The target is a bacterial GyrI-like small molecule binding domain-containing protein.

Target sequence: MKKVDYRKDFKELYLPKETPVIINVPELPFIYVDGEGDPNKEGFQKDTELLYALSYGARMSYKWPDPPAGWYEYTVFPLEGVWDLVDKGVSHLDKDNLKYRLMIRQPDFLDRTLYEGIAAEVARKKKLQTEKAVFGSFTEGLVCQMLHKGSYDTESRSFGIMEEFCRTNGYERLEKTHREIYLSDPRKTKEEDLKTVLRFRIIKKGI

Starting nanobody, numbered sequentially rather than by an antibody scheme: QVQLQESGGGLVQPGGSLRLSCAASGTIDDFDEMGWYRQAPGKERELVASIAMFDYLLYAESVEGRFTISRDNVKNTLYLQMNSLKPEDTAMYYCRDDYHDSWGQGTQVTVSS

Modelled complex:
């Protein structure tokens, strides 16, 4: 049977080039966790672990005594982060001033009932506090995105390219928050080789 | 494309240990999920263990606590350390690379007194 793999089946969303592109992102289901502070600290790591435990709970739900109807094999979707600053007058380099929504996209067969069963099972078996996680859907709509290769500190160059591309094509950035989709592990990847999809919402001028 | 070659299988007594290796030829992304699957005669292939992005580990309930998956991205090799082996662990063991949907040819593990 065909396995759903985001790298093969959703390339437009997850494998853009190092040049900007404008796309429409439809409504997608997620499990997400809101948090604050330095992503290098334990809180961020615990939030990430919770999201993966729940996401792999969904992936493995076919093994349950009453498996979900419509289950299909898929690759767990990549981690995403929506980033903002607590105080906009403080540098993003002050990592204690960061706030985030961490998210993992879910397969279409995951519904509220199945999610609640997974959360209960993860809480029991993994001893994780699952109440922080939320299952819900989001529609980004019209966005500009680009693959960024390099460290977090060099993302401003990519955002500059994206903003100029939007302006010359009759669009403007809608808000200062941005989405990152992580395609590499920063703990194991040299900073210059990190791969991150950068994405922000846009609006067409004169609409 | 990735080619996968398993090794380290064999005949072992109950309670014994084996270490399986899976050498990859070609590019394996550290972020790609890799795993071990097994198939006993007359049964469907089942997941034994996998290691995914950020080193998230997943084990089948039947092997948790006895088996340890790991990988060496410098050597481009996936490992399965199997301890406290039981007759029920007898199967052909396959290495898989999730992104390429690539499988090795398998290595036989037989646990028999």

All structures and binding outcomes here are computer predictions, not measurements.

## Design 1: position 98

Problem: In the binder's CDR3, Asp98 forms a salt bridge with target Lys3 and a hydrogen bond with Thr75, close to the like-charged Asp5. What does glycine in place of Asp98 do?

Solution: It comes out behind in the prediction, so the starting design remains the incumbent, the best so far. Glycine makes only a backbone hydrogen bond to Lys3. The lost side-chain bonds probably outweigh any relief from repulsion.

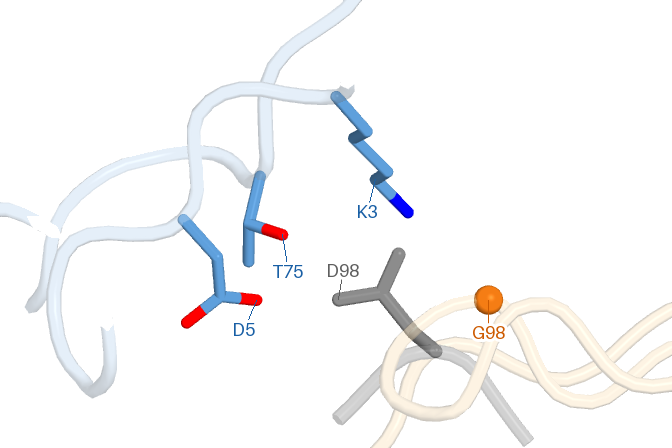
Glycine in place of Asp98 near target Lys3, Asp5 and Thr75, with the old side chain gray, the new residue orange and target residues blue. Here and below, any dashes link polar atoms that lie close in one sampled model; the discussion ignores those that don't recur across predictions.

## Design 2: positions 31 and 33

Problem: In CDR1, Phe31 rests on target Tyr182, Leu183 and Ser184, while Glu33 hydrogen-bonds to target Tyr56 and pairs with Arg59. How do valine in place of Phe31 and threonine in place of Glu33 fare?

Solution: The calculation disfavors the pair, and the incumbent stays. Valine touches target Arg7 and Leu183, and threonine keeps the hydrogen bond but loses the salt bridge. Either shorter side chain could be responsible.

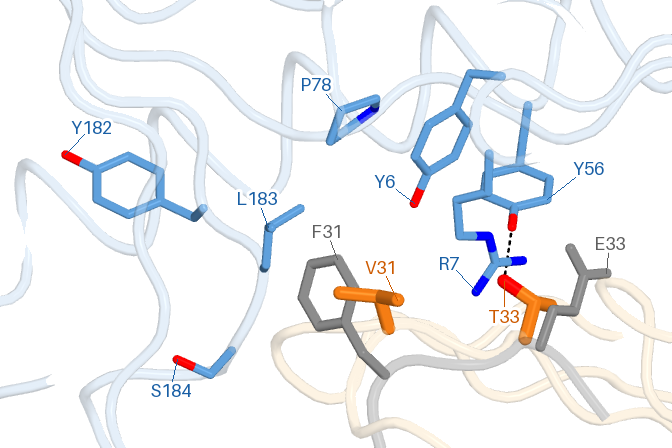
Valine in place of Phe31 and threonine in place of Glu33, with target Arg7, Tyr56 and Tyr182 to Ser184.

## Design 3: positions 56 and 101

Problem: The binder's own Tyr56, in CDR2, lies against target helix residues Tyr52, Ala53 and Tyr56. Its Asp101, in CDR3, grazes target Lys8. What follows from leucine in place of Tyr56 and threonine in place of Asp101?

Solution: The design falls far behind in the prediction and is dropped. With no reliable binding arrangement, new contacts cannot be read. Losing the aromatic ring is a plausible cause, but it is not isolated.

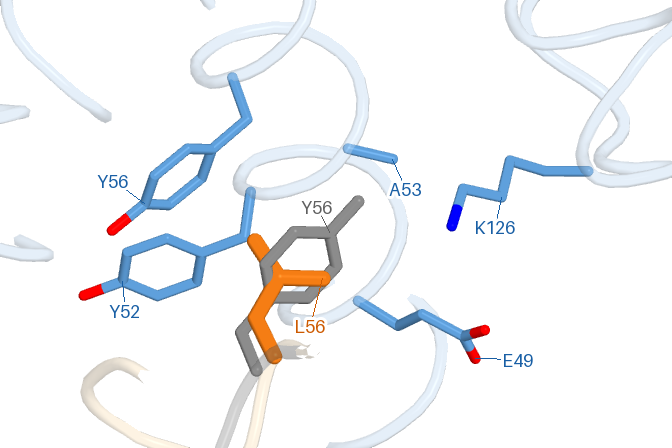
Leucine in place of Tyr56, with target Tyr52, Ala53 and Tyr56.

## Design 4: position 56

Problem: What about lysine in place of Tyr56, alone, against the same target helix?

Solution: It is predicted to impair binding severely and is discarded. The binder finds no dependable placement. A flexible, charged chain probably substitutes poorly for a flat ring beside the target's tyrosines.

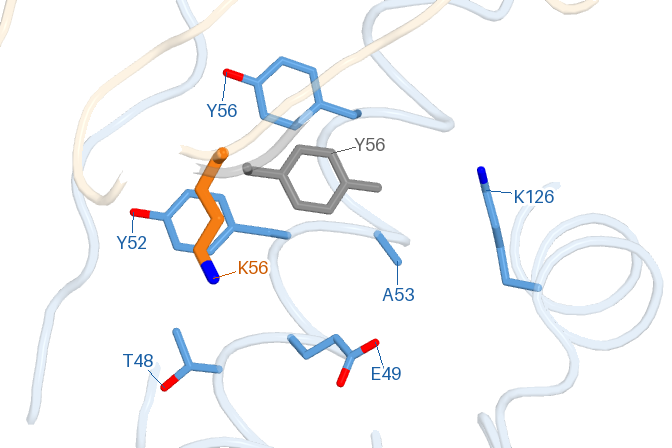
Lysine in place of Tyr56, with target Glu49, Tyr52, Ala53 and Tyr56.

## Design 5: positions 53 and 99

Problem: Met53 in CDR2 contacts target Tyr52 and Pro78. Tyr99 in CDR3 lies along target Arg7 and Lys8, with a backbone hydrogen bond to the latter. What happens with tryptophan in place of both Met53 and Tyr99?

Solution: The calculation strongly disfavors this, leaving the incumbent unchanged. The complex is too uncertain to interpret, though added bulk at either site may crowd the interface.

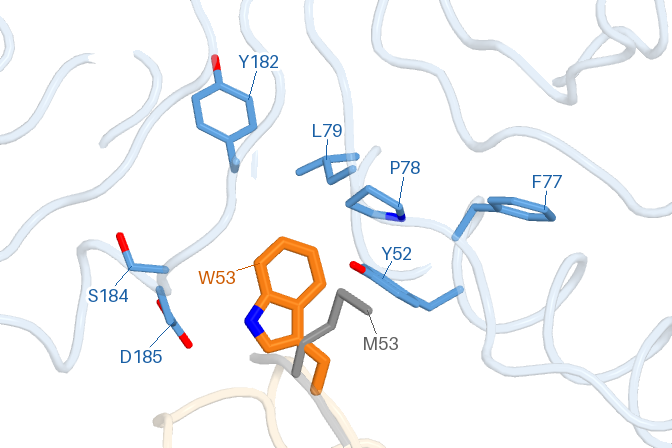
Tryptophan in place of Met53, with target Tyr52, Pro78 and Leu79.

## Design 6: positions 56 and 98

Problem: Binder Tyr56 sits on the target helix, and Asp98 bonds with target Lys3 and Thr75. How does phenylalanine in place of Tyr56 combine with glycine in place of Asp98?

Solution: The pair is predicted to be very harmful and is rejected. No trustworthy complex emerges. Glycine alone cost less, which suggests that removing the tyrosine hydroxyl adds to the damage.

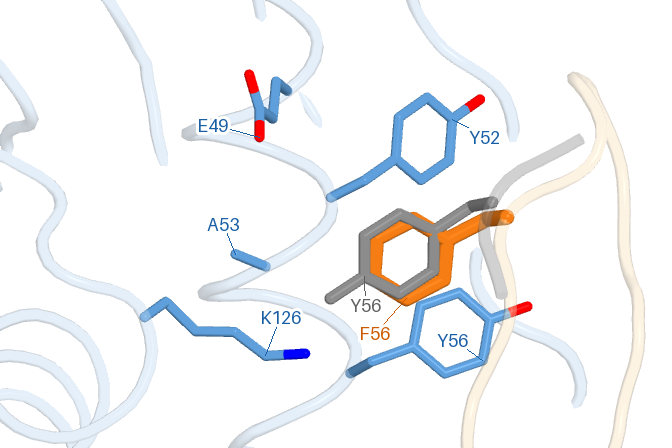
Phenylalanine in place of Tyr56, with target Tyr52, Ala53 and Tyr56.

## Design 7: positions 30 and 58

Problem: Asp30 in CDR1 only brushes target Lys188, and Leu58 in CDR2 rests on target Met60. What comes of glutamine in place of Asp30 and methionine in place of Leu58?

Solution: This design comes out ahead in the prediction and becomes the incumbent. Glutamine hydrogen-bonds to the backbone of target Leu183, while methionine reaches target Tyr56 as well as Met60. The extra reach of either could explain the gain.

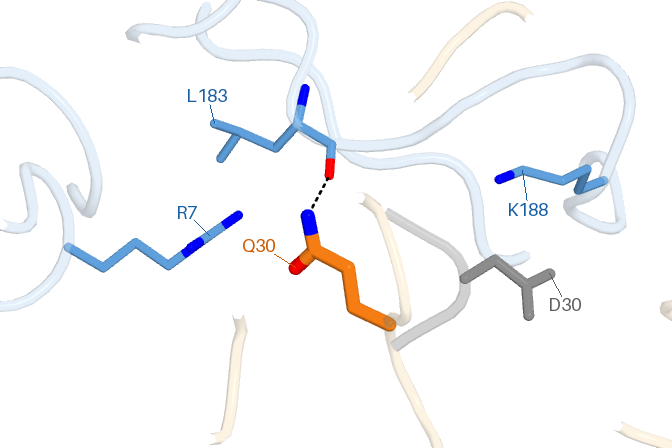
Glutamine in place of Asp30, with target Arg7, Leu183 and Lys188.

## Design 8: positions 58 and 99

Problem: Binder Met58 now spans target Tyr56 and Met60, and Tyr99 leans on target Arg7. What is the effect of isoleucine in place of Met58 and arginine in place of Tyr99?

Solution: The pair is predicted to be harmless but no better, so it is not kept. Isoleucine retains the contact with target Tyr56, and arginine still lies against Arg7 despite their like charges. Both positions seem tolerant, unless opposing effects cancel.

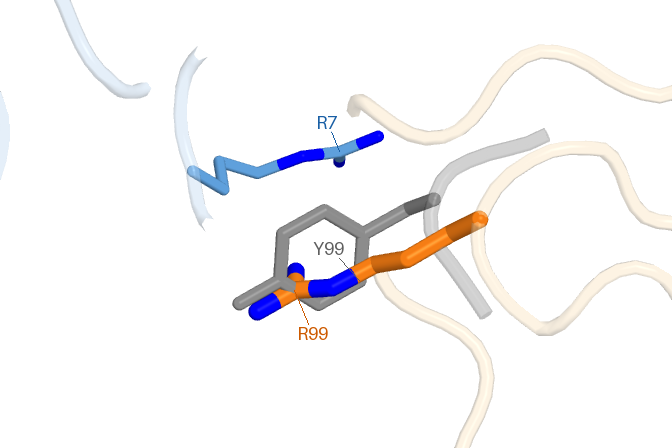
Arginine in place of Tyr99, with target Arg7.

## Design 9: positions 56 and 98

Problem: Binder Tyr56 still meets the target helix, and Asp98 pairs with target Lys3. How do histidine in place of Tyr56 and isoleucine in place of Asp98 perform?

Solution: They land far behind the incumbent in the prediction and are dropped. The binder's placement is unresolved. The smaller, more polar ring, the missing negative charge or both may be to blame.

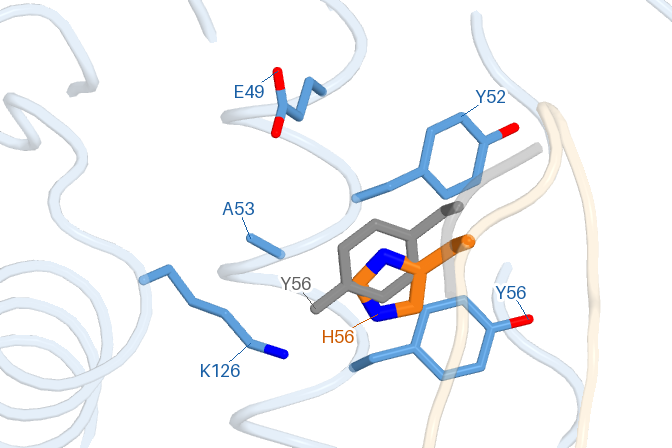
Histidine in place of Tyr56, with target Tyr52, Ala53 and Tyr56.

## Design 10: positions 53 and 101

Problem: In the incumbent, Met53 contacts target Ser184 and Asp185, while Asp101 has no consistent partner. What do proline in place of Met53 and glutamate in place of Asp101 bring?

Solution: They are predicted to improve binding, and both are carried forward. The longer glutamate reaches target Lys3 and forms a salt bridge with Lys8. Proline only skims target Tyr52 and Tyr56, but may stiffen CDR2. Their contributions cannot be separated here.

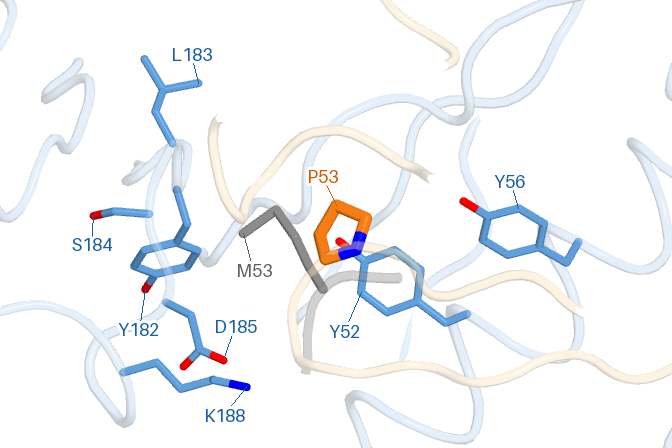
Proline in place of Met53, with target Tyr52, Tyr56, Ser184 and Asp185.

## Design 11: positions 31 and 54

Problem: Binder Phe31 covers the target stretch from Tyr182 to Asp185, and Phe54 in CDR2 nestles among target Tyr52, Leu79 and Asp185. What results from alanine in place of Phe31 and glutamine in place of Phe54?

Solution: The pair is heavily disfavored by the calculation and is set aside. Alanine scarcely reaches the target. Glutamine touches target Thr48 and Tyr52 and makes a backbone hydrogen bond to Arg187, but leaves Leu79. Removing so much hydrophobic surface is the likely cost.

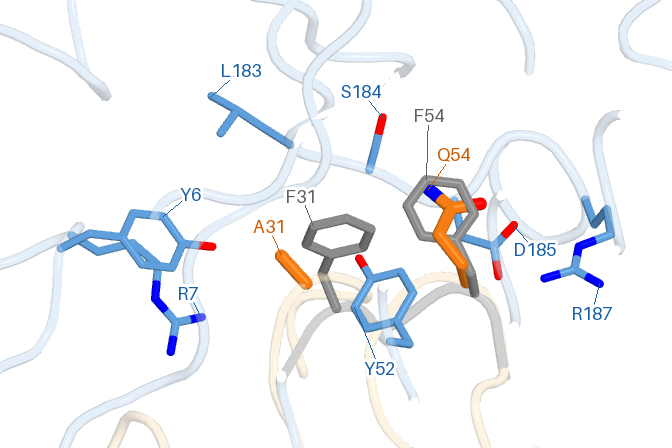
Alanine in place of Phe31 and glutamine in place of Phe54, with target Tyr52, Leu183 to Asp185 and Arg187.

## Design 12: position 33

Problem: Binder Glu33 hydrogen-bonds to target Tyr56 and forms a salt bridge with Arg59. What does histidine in place of Glu33 do?

Solution: It is predicted to impair binding greatly, so glutamate stays. The hydrogen bond survives, but the salt bridge goes and binder Phe31 loses contact with target Tyr182 to Ser184. Threonine also kept only the hydrogen bond, so the negative charge appears to matter.

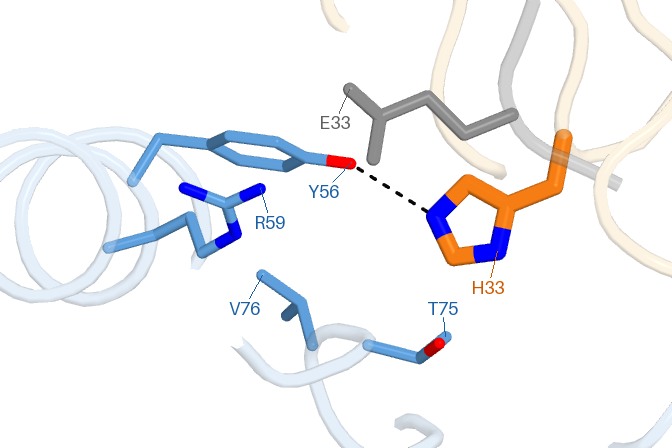
Histidine in place of Glu33, with target Tyr56 and Arg59.

## Design 13: positions 56 and 57

Problem: Beside binder Tyr56 on the target helix, Leu57 lightly touches target Lys126. How do phenylalanine in place of Tyr56 and isoleucine in place of Leu57 compare with the incumbent?

Solution: They come out behind in the prediction and are not adopted. Phenylalanine meets the same helix residues as tyrosine, and isoleucine makes no lasting contact. The contacts do little to explain this, though design 6 also hinted at a role for the hydroxyl.

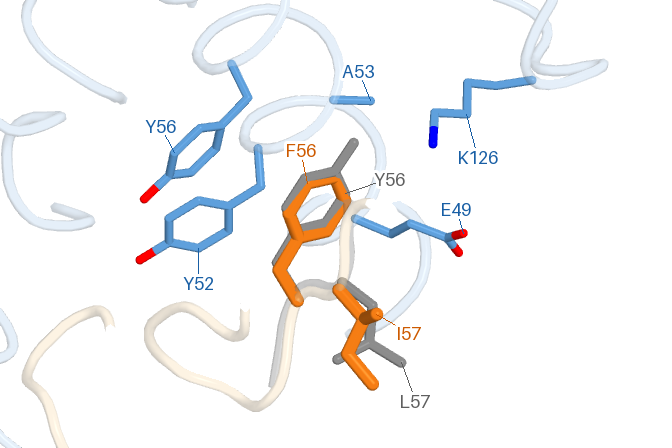
Phenylalanine in place of Tyr56 and isoleucine in place of Leu57, with target Tyr52, Ala53, Tyr56 and Lys126.

## Design 14: positions 31 and 58

Problem: Binder Phe31 lies over target Tyr182 to Asp185, and Met58 touches target Tyr56. What happens with methionine in place of Phe31 and leucine in place of Met58?

Solution: The calculation favors the pair, making this the new incumbent. Methionine covers target Leu183 to Asp185 but not Tyr182, and the restored leucine keeps the contact with target Tyr56. A flexible chain at 31 may fit the loop better, but the contacts show no clear gain.

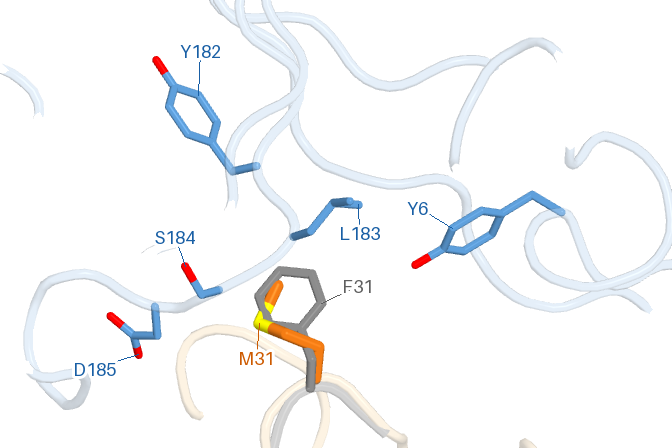
Methionine in place of Phe31, with target Tyr182 to Asp185.

## Design 15: position 52

Problem: Ala52 in CDR2 sits against target Tyr56. What is the effect of glycine in place of Ala52?

Solution: It is predicted to be helpful and joins the incumbent. Glycine hardly touches that tyrosine, but binder Pro53 now rests on target Tyr52, Gln30 hydrogen-bonds to the backbone of target Asp185, and framework Asn73 bonds to target Lys188. Removing the methyl group may let the binder settle closer.

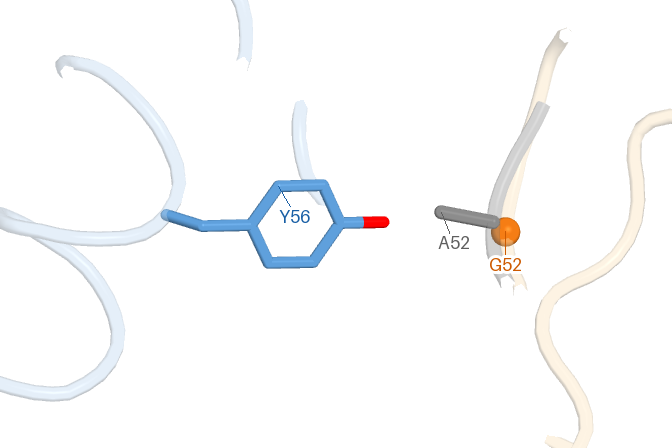
Glycine in place of Ala52, with target Tyr56.

## Design 16: position 101

Problem: Binder Glu101 lies against target Lys3 and pairs with Lys8. How does valine in place of Glu101 fare?

Solution: The calculation disfavors it, and glutamate remains. Valine still touches Lys3 but cannot form the salt bridge, and binder Asp98 loses its own with target Arg7. This basic segment appears to prefer acidic partners.

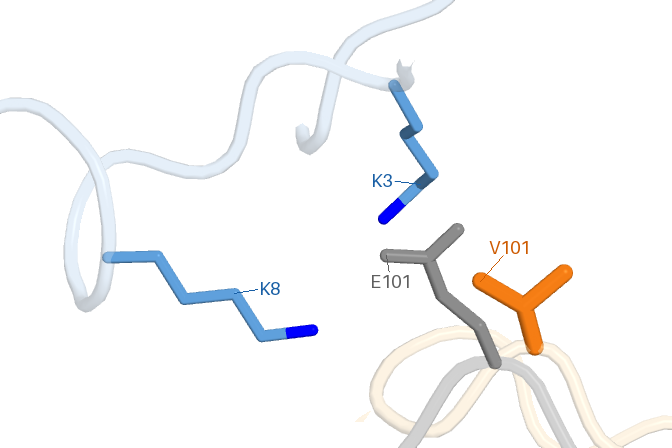
Valine in place of Glu101, with target Lys3 and Lys8.

## What the predictions favor

Design 15 is the best overall, far ahead of the start in the prediction and with a confidently modelled interface. Its mutations are Gln30, Met31, Gly52, Pro53 and Glu101.

Final sequence: QVQLQESGGGLVQPGGSLRLSCAASGTIDQMDEMGWYRQAPGKERELVASIGPFDYLLYAESVEGRFTISRDNVKNTLYLQMNSLKPEDTAMYYCRDDYHESWGQGTQVTVSS

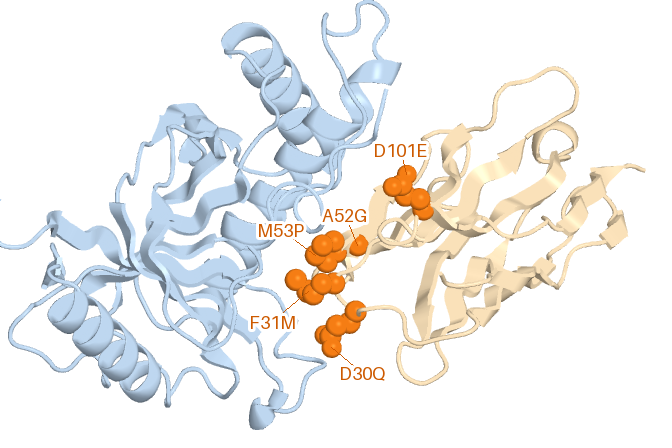
The final complex, with the target pale blue, the binder pale orange and side chains that differ from the start as orange spheres.

The predictions favor aromatic CDR2 residues on the target helix: Tyr56 against target Tyr52, Ala53 and Tyr56, and Phe54 between target Tyr52 and Leu79. Every design replacing either falls behind, although most carry a second mutation. Nearby, small Gly52 and Pro53 suit the fit, while position 58 accepts several hydrophobic side chains.

They also favor acids facing the target's basic residues: Glu33 for Arg59, Asp98 for Lys3 and Arg7, and Glu101 for Lys8. Along the target loop from Leu183 to Thr189, the preferred design offers a hydrogen-bonding glutamine at 30 and a long hydrophobic chain at 31.

The calculations argue against removing those acids or replacing binder Tyr56. Less certainly, since these come only from paired mutations, they discourage small residues at 31, a polar residue at 54, and tryptophans at 53 and 99.